# Reshaping a nanobody against a cupin domain

The surface covered by this nanobody combined two loops with a row of arginines on nearby strands. It belonged to a cupin type-2 domain-containing protein from Burkholderiales.

Target sequence: MDAARKQGQSGAVYDIVSRVRLVEERNYRVTQITMQGDQRSPWHVHTEIEDLFYITAGVLRITQHNPPETREIHAGESFSIQAKRPHFIEVADKRTVSFLLIQGYGQCDFNVVEDPNQPMTNGDT

Starting nanobody: EVQLVESGGGLVQTGDSLRLSCAASGSISSNSIMAWFRQAPGKQRELVARVLNRSRTNYADFAKVRFTISRDTAKQTVYLQMSSLRPEDTAVYYCAVDLNEDDYWGQGTQVTVSS

Computed backbone of the complex, before any changes:
């Protein structure tokens, strides 16, 4: 019985165009990401690390909670999300956005959580 | 290390149903994203369905009517119920999980639908 194969470039399960890990170290990592159209992450939280976004092309919309905040980040700009803040990211204008995601310092995790503004119901949403 | 163990594939006839299962060994969060993809000979791998959290799902257009994805968080298992199978559903079906922003894939299970 073979172990699961890692395929870090596809981003297919996350539903993004591409995800390329440029740096992978014990306490931080740097990832190049491209998203398009209606692609977005689920609501999620990191327990230890901060996210630093640096936009290289297009516009990324970042929505956070605790407290609620929505920002649009343009090419050449950066924005960081503190650990423990629930958030999601999305393409702001239904076009294409590319960015670097720098995560650290600490153990990287990814915990999908419920939308803090809208409790989930059973079935398709 | 995560291991994905797929089962339920096989040879069936047009109109049959199959249920695919994929159990993850090793610890995965109930908040991870699990999915089924398929790849027919000579074609690119394509999404069939994904479970984004406990109840949110996302389907490819061809799968919306005939296929149902579900997840048993306690067993760390994702299922794909396929109904009204057609020869064009013939493919290797892959289980996948996004864990800590890395994709992990099973070896695939062959589904062959004869006319």
């Amino acid at each position: 019985m073979d172990a699961a194969r890692k395929q870090g470039q596809s981003g297919a399960v996350y539903d993004i165009v591409s995800r390329v890990r440029l740096v992978e170290e014990r306490n931080y990592r740097v990832t190049q990401i491209t998203m398009q159209g209606d692609q977005r992450s689920p609501w999620h939280v990191h327990t230890e690390i901060e996210d630093l976004f640096y936009i290289t092309a297009g516009v990324l919309r970042i929505t956070q909670h605790n407290p609620p905040e929505t920002r649009e980040i343009h090419a050449g700009e950066s924005f960081s999300i503190q650990a423990k803040r629930p958030h999601f990211i999305e393409v702001a204008d239904k076009r294409t956005v590319s960015f670097l995601l720098i995560q650290g310092y600490g153990q990287c995790d990814f915990n999908v959580v419920e939308d803090p503004n809208q409790p989930m119901t059973n079935g398709d949403t | 290390e995560v291991q994905l163990v797929e089962s339920g594939g096989g040879l069936v006839q047009t109109g049959d149903s199959l249920r695919l299962s994929c159990a993850a060994s090793g610890s995965i969060s109930s908040n991870s994203i699990m999915a089924w993809f398929r790849q027919a000979p000579g074609k690119q791998r394509e999404l069939v369905a994904r479970v984004l959290n406990r109840s949110r799902t996302n389907y490819a257009d061809f799968a919306k009517v005939r296929f149902t994805i579900s997840r048993d968080t306690a067993k760390q298992t994702v299922y794909l119920q396929m109904s009204s199978l057609r020869p064009e559903d013939t493919a290797v079906y892959y289980c996948a999980v996004d864990l800590n922003e890395d994709d992990y894939w099973g070896q695939g299970t062959q589904v062959t639908v004869s006319s």

Every structure and effect described here was computed rather than measured. Numbering runs sequentially along each chain, with no antibody scheme. All substitutions were in the binder, and each trial was compared with the best design so far, called the reference.

## S55→T + E101→W + D103→H

The way I read the prediction, S55→T + E101→W + D103→H was a large loss for binding. In CDR3, E101 had formed a salt bridge with target R29, and D103 another with target R19, while S55 in CDR2 only grazed the target. No reliable pose emerged, plausibly because two acids facing arginines had given way to rings.

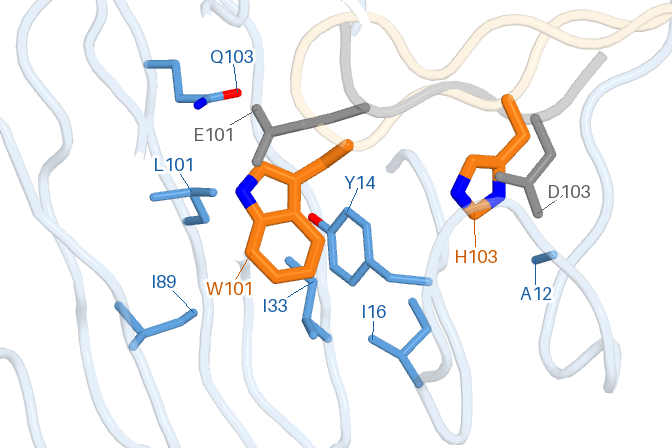
E101→W and D103→H near target A12, Y14 and Q103, with old side chains gray, new ones orange and target residues blue. Throughout, dashed lines are the polar contacts of just the one model drawn; the text counts only contacts that most of the models share.

## A96→M

For A96→M, predicted binding headed sharply downward. This CDR3 alanine had just brushed target V13, and with methionine the complex could not be placed confidently. There may have been no room for a longer side chain.

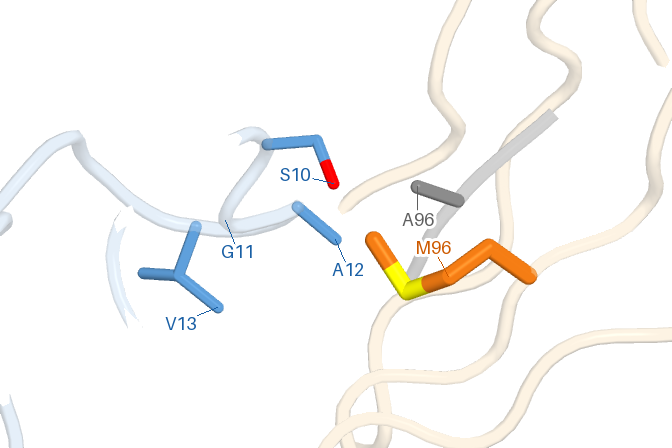
A96→M beside target S10, G11, A12 and V13.

## V97→I + D103→R

Per the model, V97→I + D103→R probably lowered affinity a great deal. V97 had hardly met target V13, whereas D103 hydrogen-bonded to target S10 and the A12 and V13 backbone, besides pairing with R19. No dependable pose remained. Facing arginine with arginine was a likely problem, though V97→I could have contributed.

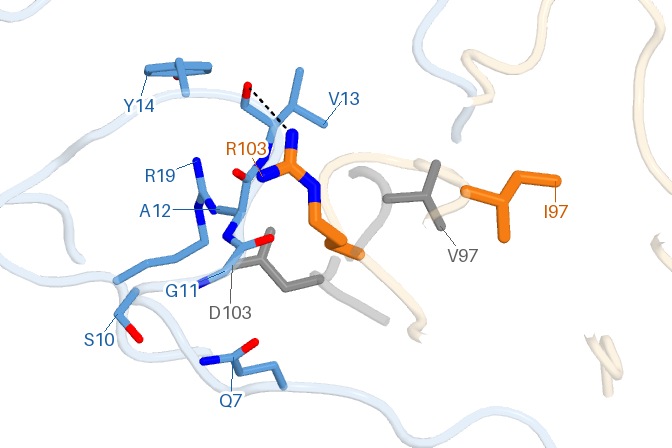
V97→I and D103→R near target S10, A12, V13 and R19.

## R56→N

As I see it, R56→N was a non-event for predicted binding. The CDR2 arginine had only skimmed target T125, and asparagine made no lasting contact, so little seemed at stake. The starting design remained the reference.

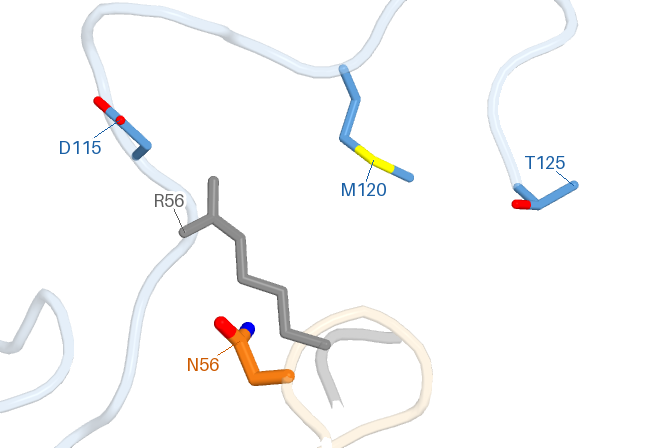
R56→N near target D115, M120 and T125.

## N53→T + R56→T + D102→N

With N53→T + R56→T + D102→N, predicted binding moved upward. In CDR2, N53 had grazed target V112, V113 and E114; threonine, offering both a methyl and a hydroxyl, packed against all three and hydrogen-bonded to E114. Binder S55 also bonded to E114, which T56 merely brushed. In CDR3, N102 gave up the aspartate's salt bridges to target K6 and R21.

The tighter CDR2 fit was a plausible cause, although no substitution was isolated. This became the reference.

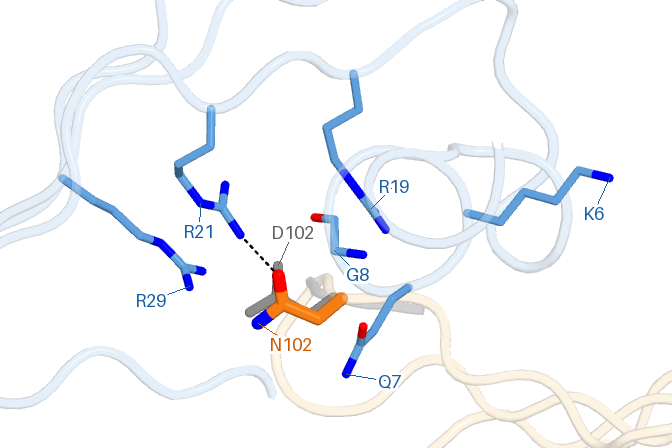
D102→N near target K6, R19 and R21.

## L52→M + N102→H

The model suggested that L52→M + N102→H weakened affinity. Leucine in CDR2 had rested on target P42, a contact the more flexible methionine did not hold. H102 found a hydrogen bond to target E24 where asparagine had made only glancing contacts, but binder D103 lost its bond to the target's A12 backbone. Either loss might have mattered.

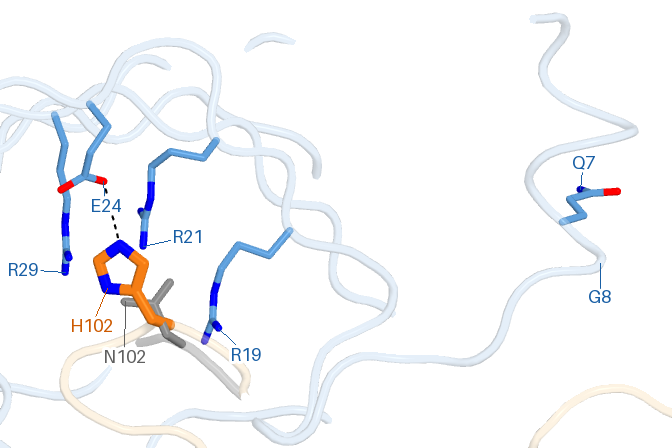
N102→H near target R19, R21 and E24.

## I28→V

To my eye, I28→V left predicted binding about where it was. Neither side chain at this CDR1 position touched the target steadily, and the substitution was not kept.

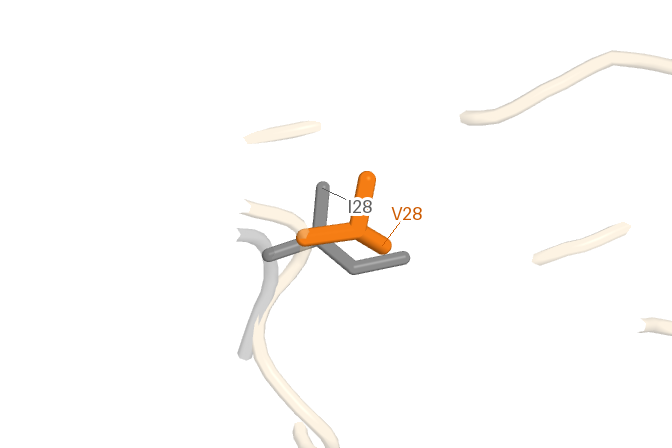
I28→V, with no target residue close enough to draw.

## T53→I + V97→W

The predicted direction for T53→I + V97→W was steeply downward. Isoleucine lacked the hydroxyl that T53 had offered target E114, and tryptophan added bulk where valine had lightly met target V13. Without a trustworthy pose, the two possible causes could not be separated.

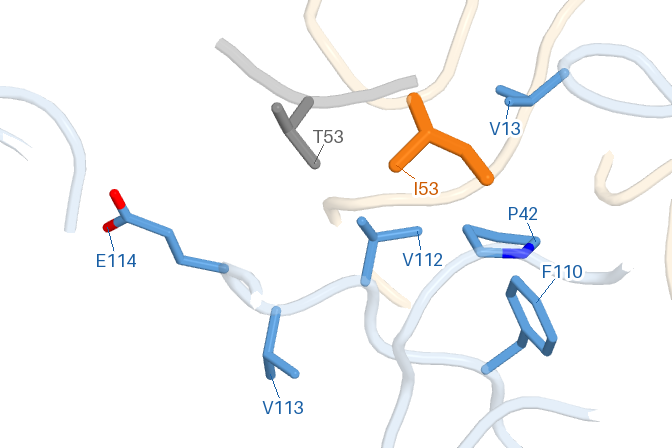
T53→I near target V112, V113 and E114.

## S29→P + S55→Y + D98→S

According to the model, S29→P + S55→Y + D98→S probably reduced affinity. P29 dropped serine's faint contact with target N111, and Y55 leaned on target E114 where serine had hydrogen-bonded. In CDR3, S98 lost the aspartate's salt bridge to target R19 and its packing on V13. The pose shifted, and the new contacts apparently did not repay the lost polar ones.

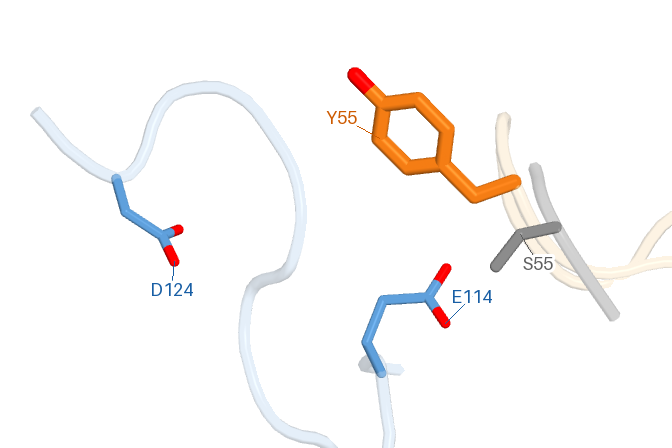
S55→Y near target E114 and D124.

## L52→F + R54→L

I read L52→F + R54→L as a heavy loss for predicted binding. F52 still sat on target P42, and L54 packed against target E114, which arginine had only grazed. However, binder T53 lost both its packing and its hydrogen bond with E114. The greasier loop may have settled less well against that acid.

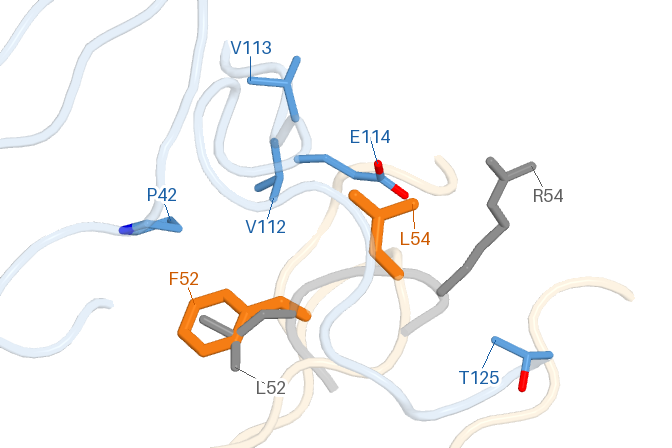
L52→F and R54→L near target P42, V113 and E114.

## T53→N + S55→G

For T53→N + S55→G, computed binding fell sharply. Both hydroxyls that had bonded to target E114 disappeared: N53 packed only on target V112, and G55 made no stable contact. Binder L52 also left target P42. This again pointed to the hold on E114 as valuable.

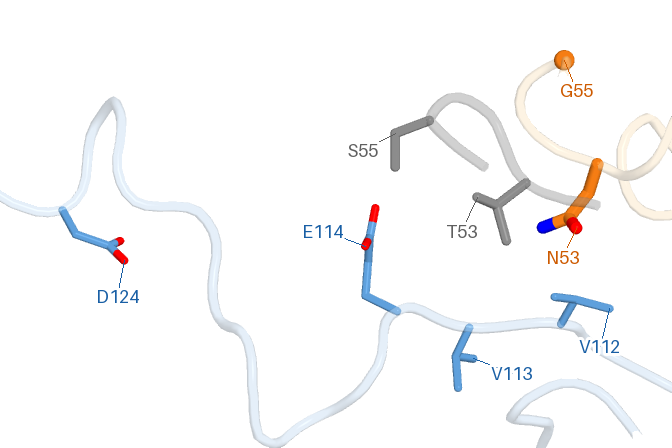
T53→N and S55→G near target V112, V113 and E114.

## I33→R + N102→S

Per the model, I33→R + N102→S probably did little to affinity. Isoleucine in CDR1 had packed on target V13 and V112; arginine instead lay against target Y14 and hydrogen-bonded to the backbone of Y14 and R40. S102 packed on target K6, replacing asparagine's light contacts. The pose shifted, gains seemed to offset losses, and the reference stayed.

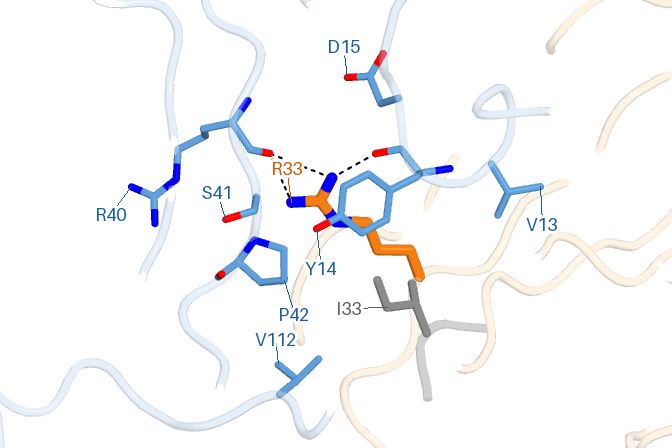
I33→R near target V13, Y14, R40 and V112.

## N31→H + S32→N

The way I see it, N31→H + S32→N was a gain for predicted binding. In CDR1, H31 kept asparagine's packing on target N111 and its backbone pairing with V112, and added a hydrogen bond to the V112 backbone. N32 brushed target F110, where serine had made no steady contact. The extra bond may have helped, but the pair shared the credit and entered the reference together.

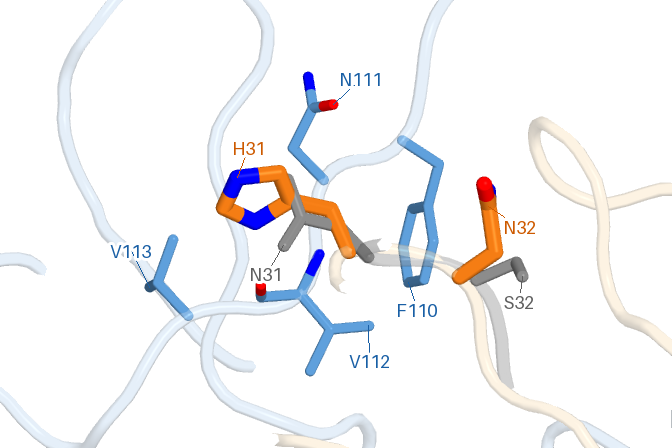
N31→H and S32→N beside target F110, N111 and V112.

## I28→V + T57→I

With I28→V + T57→I, the computed direction for binding was upward. Neither position held a target contact before or after, so contacts did not explain it. I28→V alone had been neutral on an earlier reference, hinting at T57→I in CDR2. Both were carried forward.

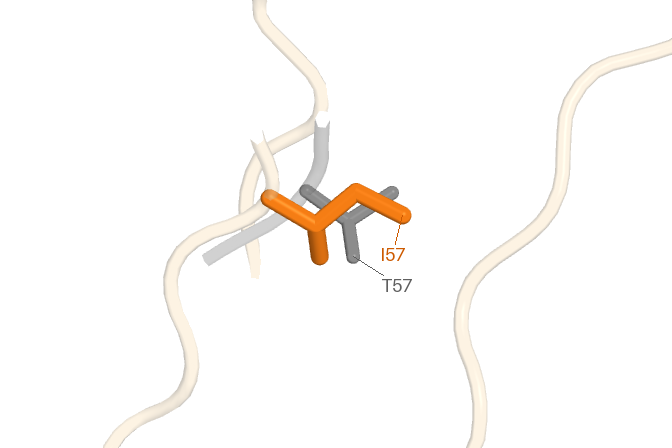
T57→I, with no target residue near enough to draw.

## N102→D

By the model's account, N102→D hardly altered affinity. Asparagine by then packed on target K6 and hydrogen-bonded to R21. Aspartate formed salt bridges with both but sat close to the target's acidic E24, so attraction and repulsion may have cancelled. N102 stayed.

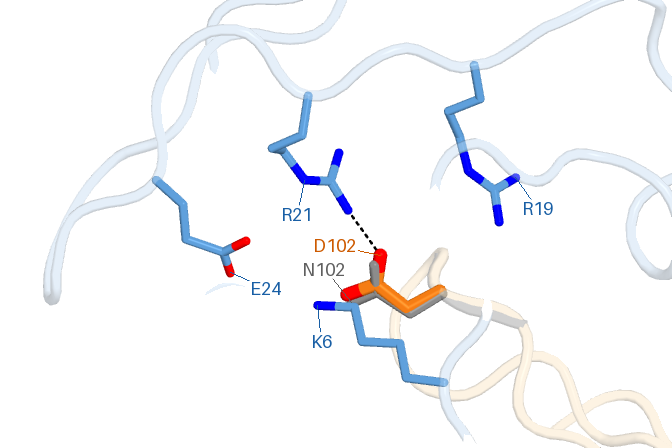
N102→D among target K6, R19, R21 and E24.

## T53→F + N102→Q

To me, T53→F + N102→Q came out as a loss for predicted binding. Phenylalanine covered target V112 through E114 but could not supply threonine's hydrogen bond. Binder R54 and S55 lost their backbone bonds to E114, although R54 gained a salt bridge there. Q102 traded asparagine's bond to target R21 for one to the Q7 backbone. The disturbed CDR2 bonding was a possible cause.

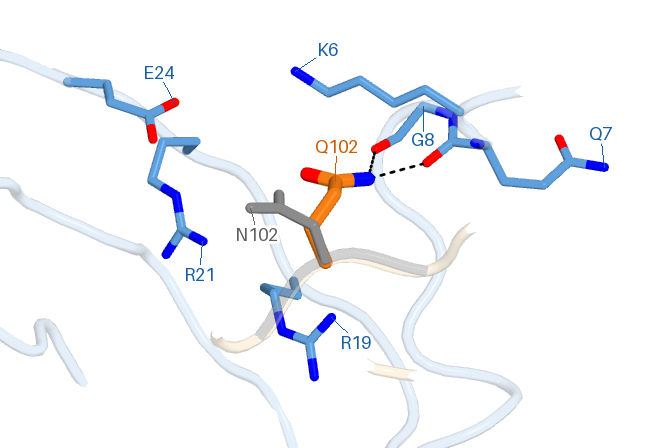
N102→Q near target K6, Q7 and R21.

## I33→A

For I33→A, predicted binding went upward. Alanine kept isoleucine's contact with target V13 and gave up the one with V112. The pose shifted: binder A35 met target A12, and framework residue F37 moved from target A12 and V13 onto S10 and G11. The smaller side chain may have let that loop seat more comfortably. This became the reference.

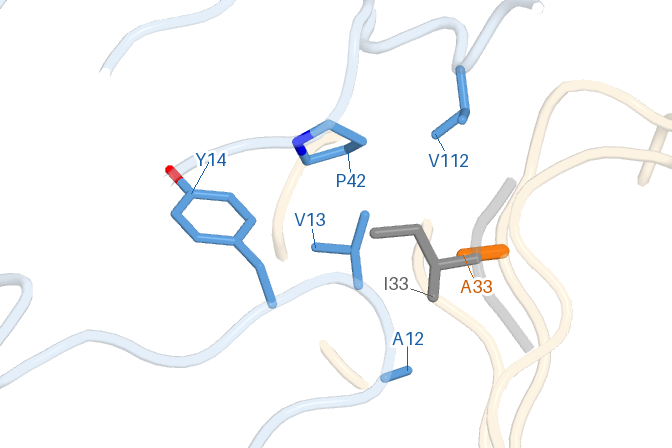
I33→A near target A12, V13 and V112.

## What this target wants from a binder

The best design carried I28→V + N31→H + S32→N + I33→A + N53→T + R56→T + T57→I + D102→N. It had a confidently modelled interface and was predicted to bind far better than the start.

Final nanobody: EVQLVESGGGLVQTGDSLRLSCAASGSVSSHNAMAWFRQAPGKQRELVARVLTRSTINYADFAKVRFTISRDTAKQTVYLQMSSLRPEDTAVYYCAVDLNENDYWGQGTQVTVSS

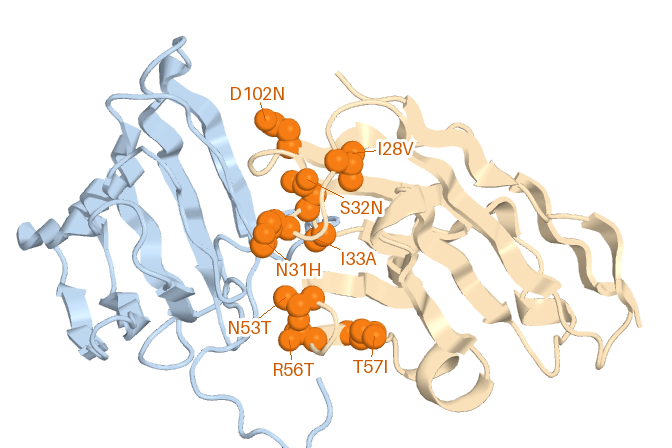
The final complex, with the target pale blue, the binder pale orange and side chains that differ from the start as orange spheres.

The predictions favored small residues at binder positions 33 and 96, near target V13. Binder F37 and R50 covered the same loop, with R50 also pairing with target D15. On the other loop, they favored binder H31, introduced with N32, against target N111 and V112, and the hydroxyls of T53 and S55 against target E114.

In CDR3, they favored keeping the acids. E101 finished paired with target R19 and R29, D103 bonded to the target's A12 backbone, and D98 packed on V13, although none was tested alone. Binder N100 added hydrogen bonds to target R21, R29, C108 and D109, while position 102 accepted asparagine or aspartate.

The modelled losses argued against extra bulk at binder positions 96 and 97, against replacing the CDR3 acids at 98, 101 and 103, and against large hydrophobic side chains in CDR2 that cost hydrogen bonds to target E114.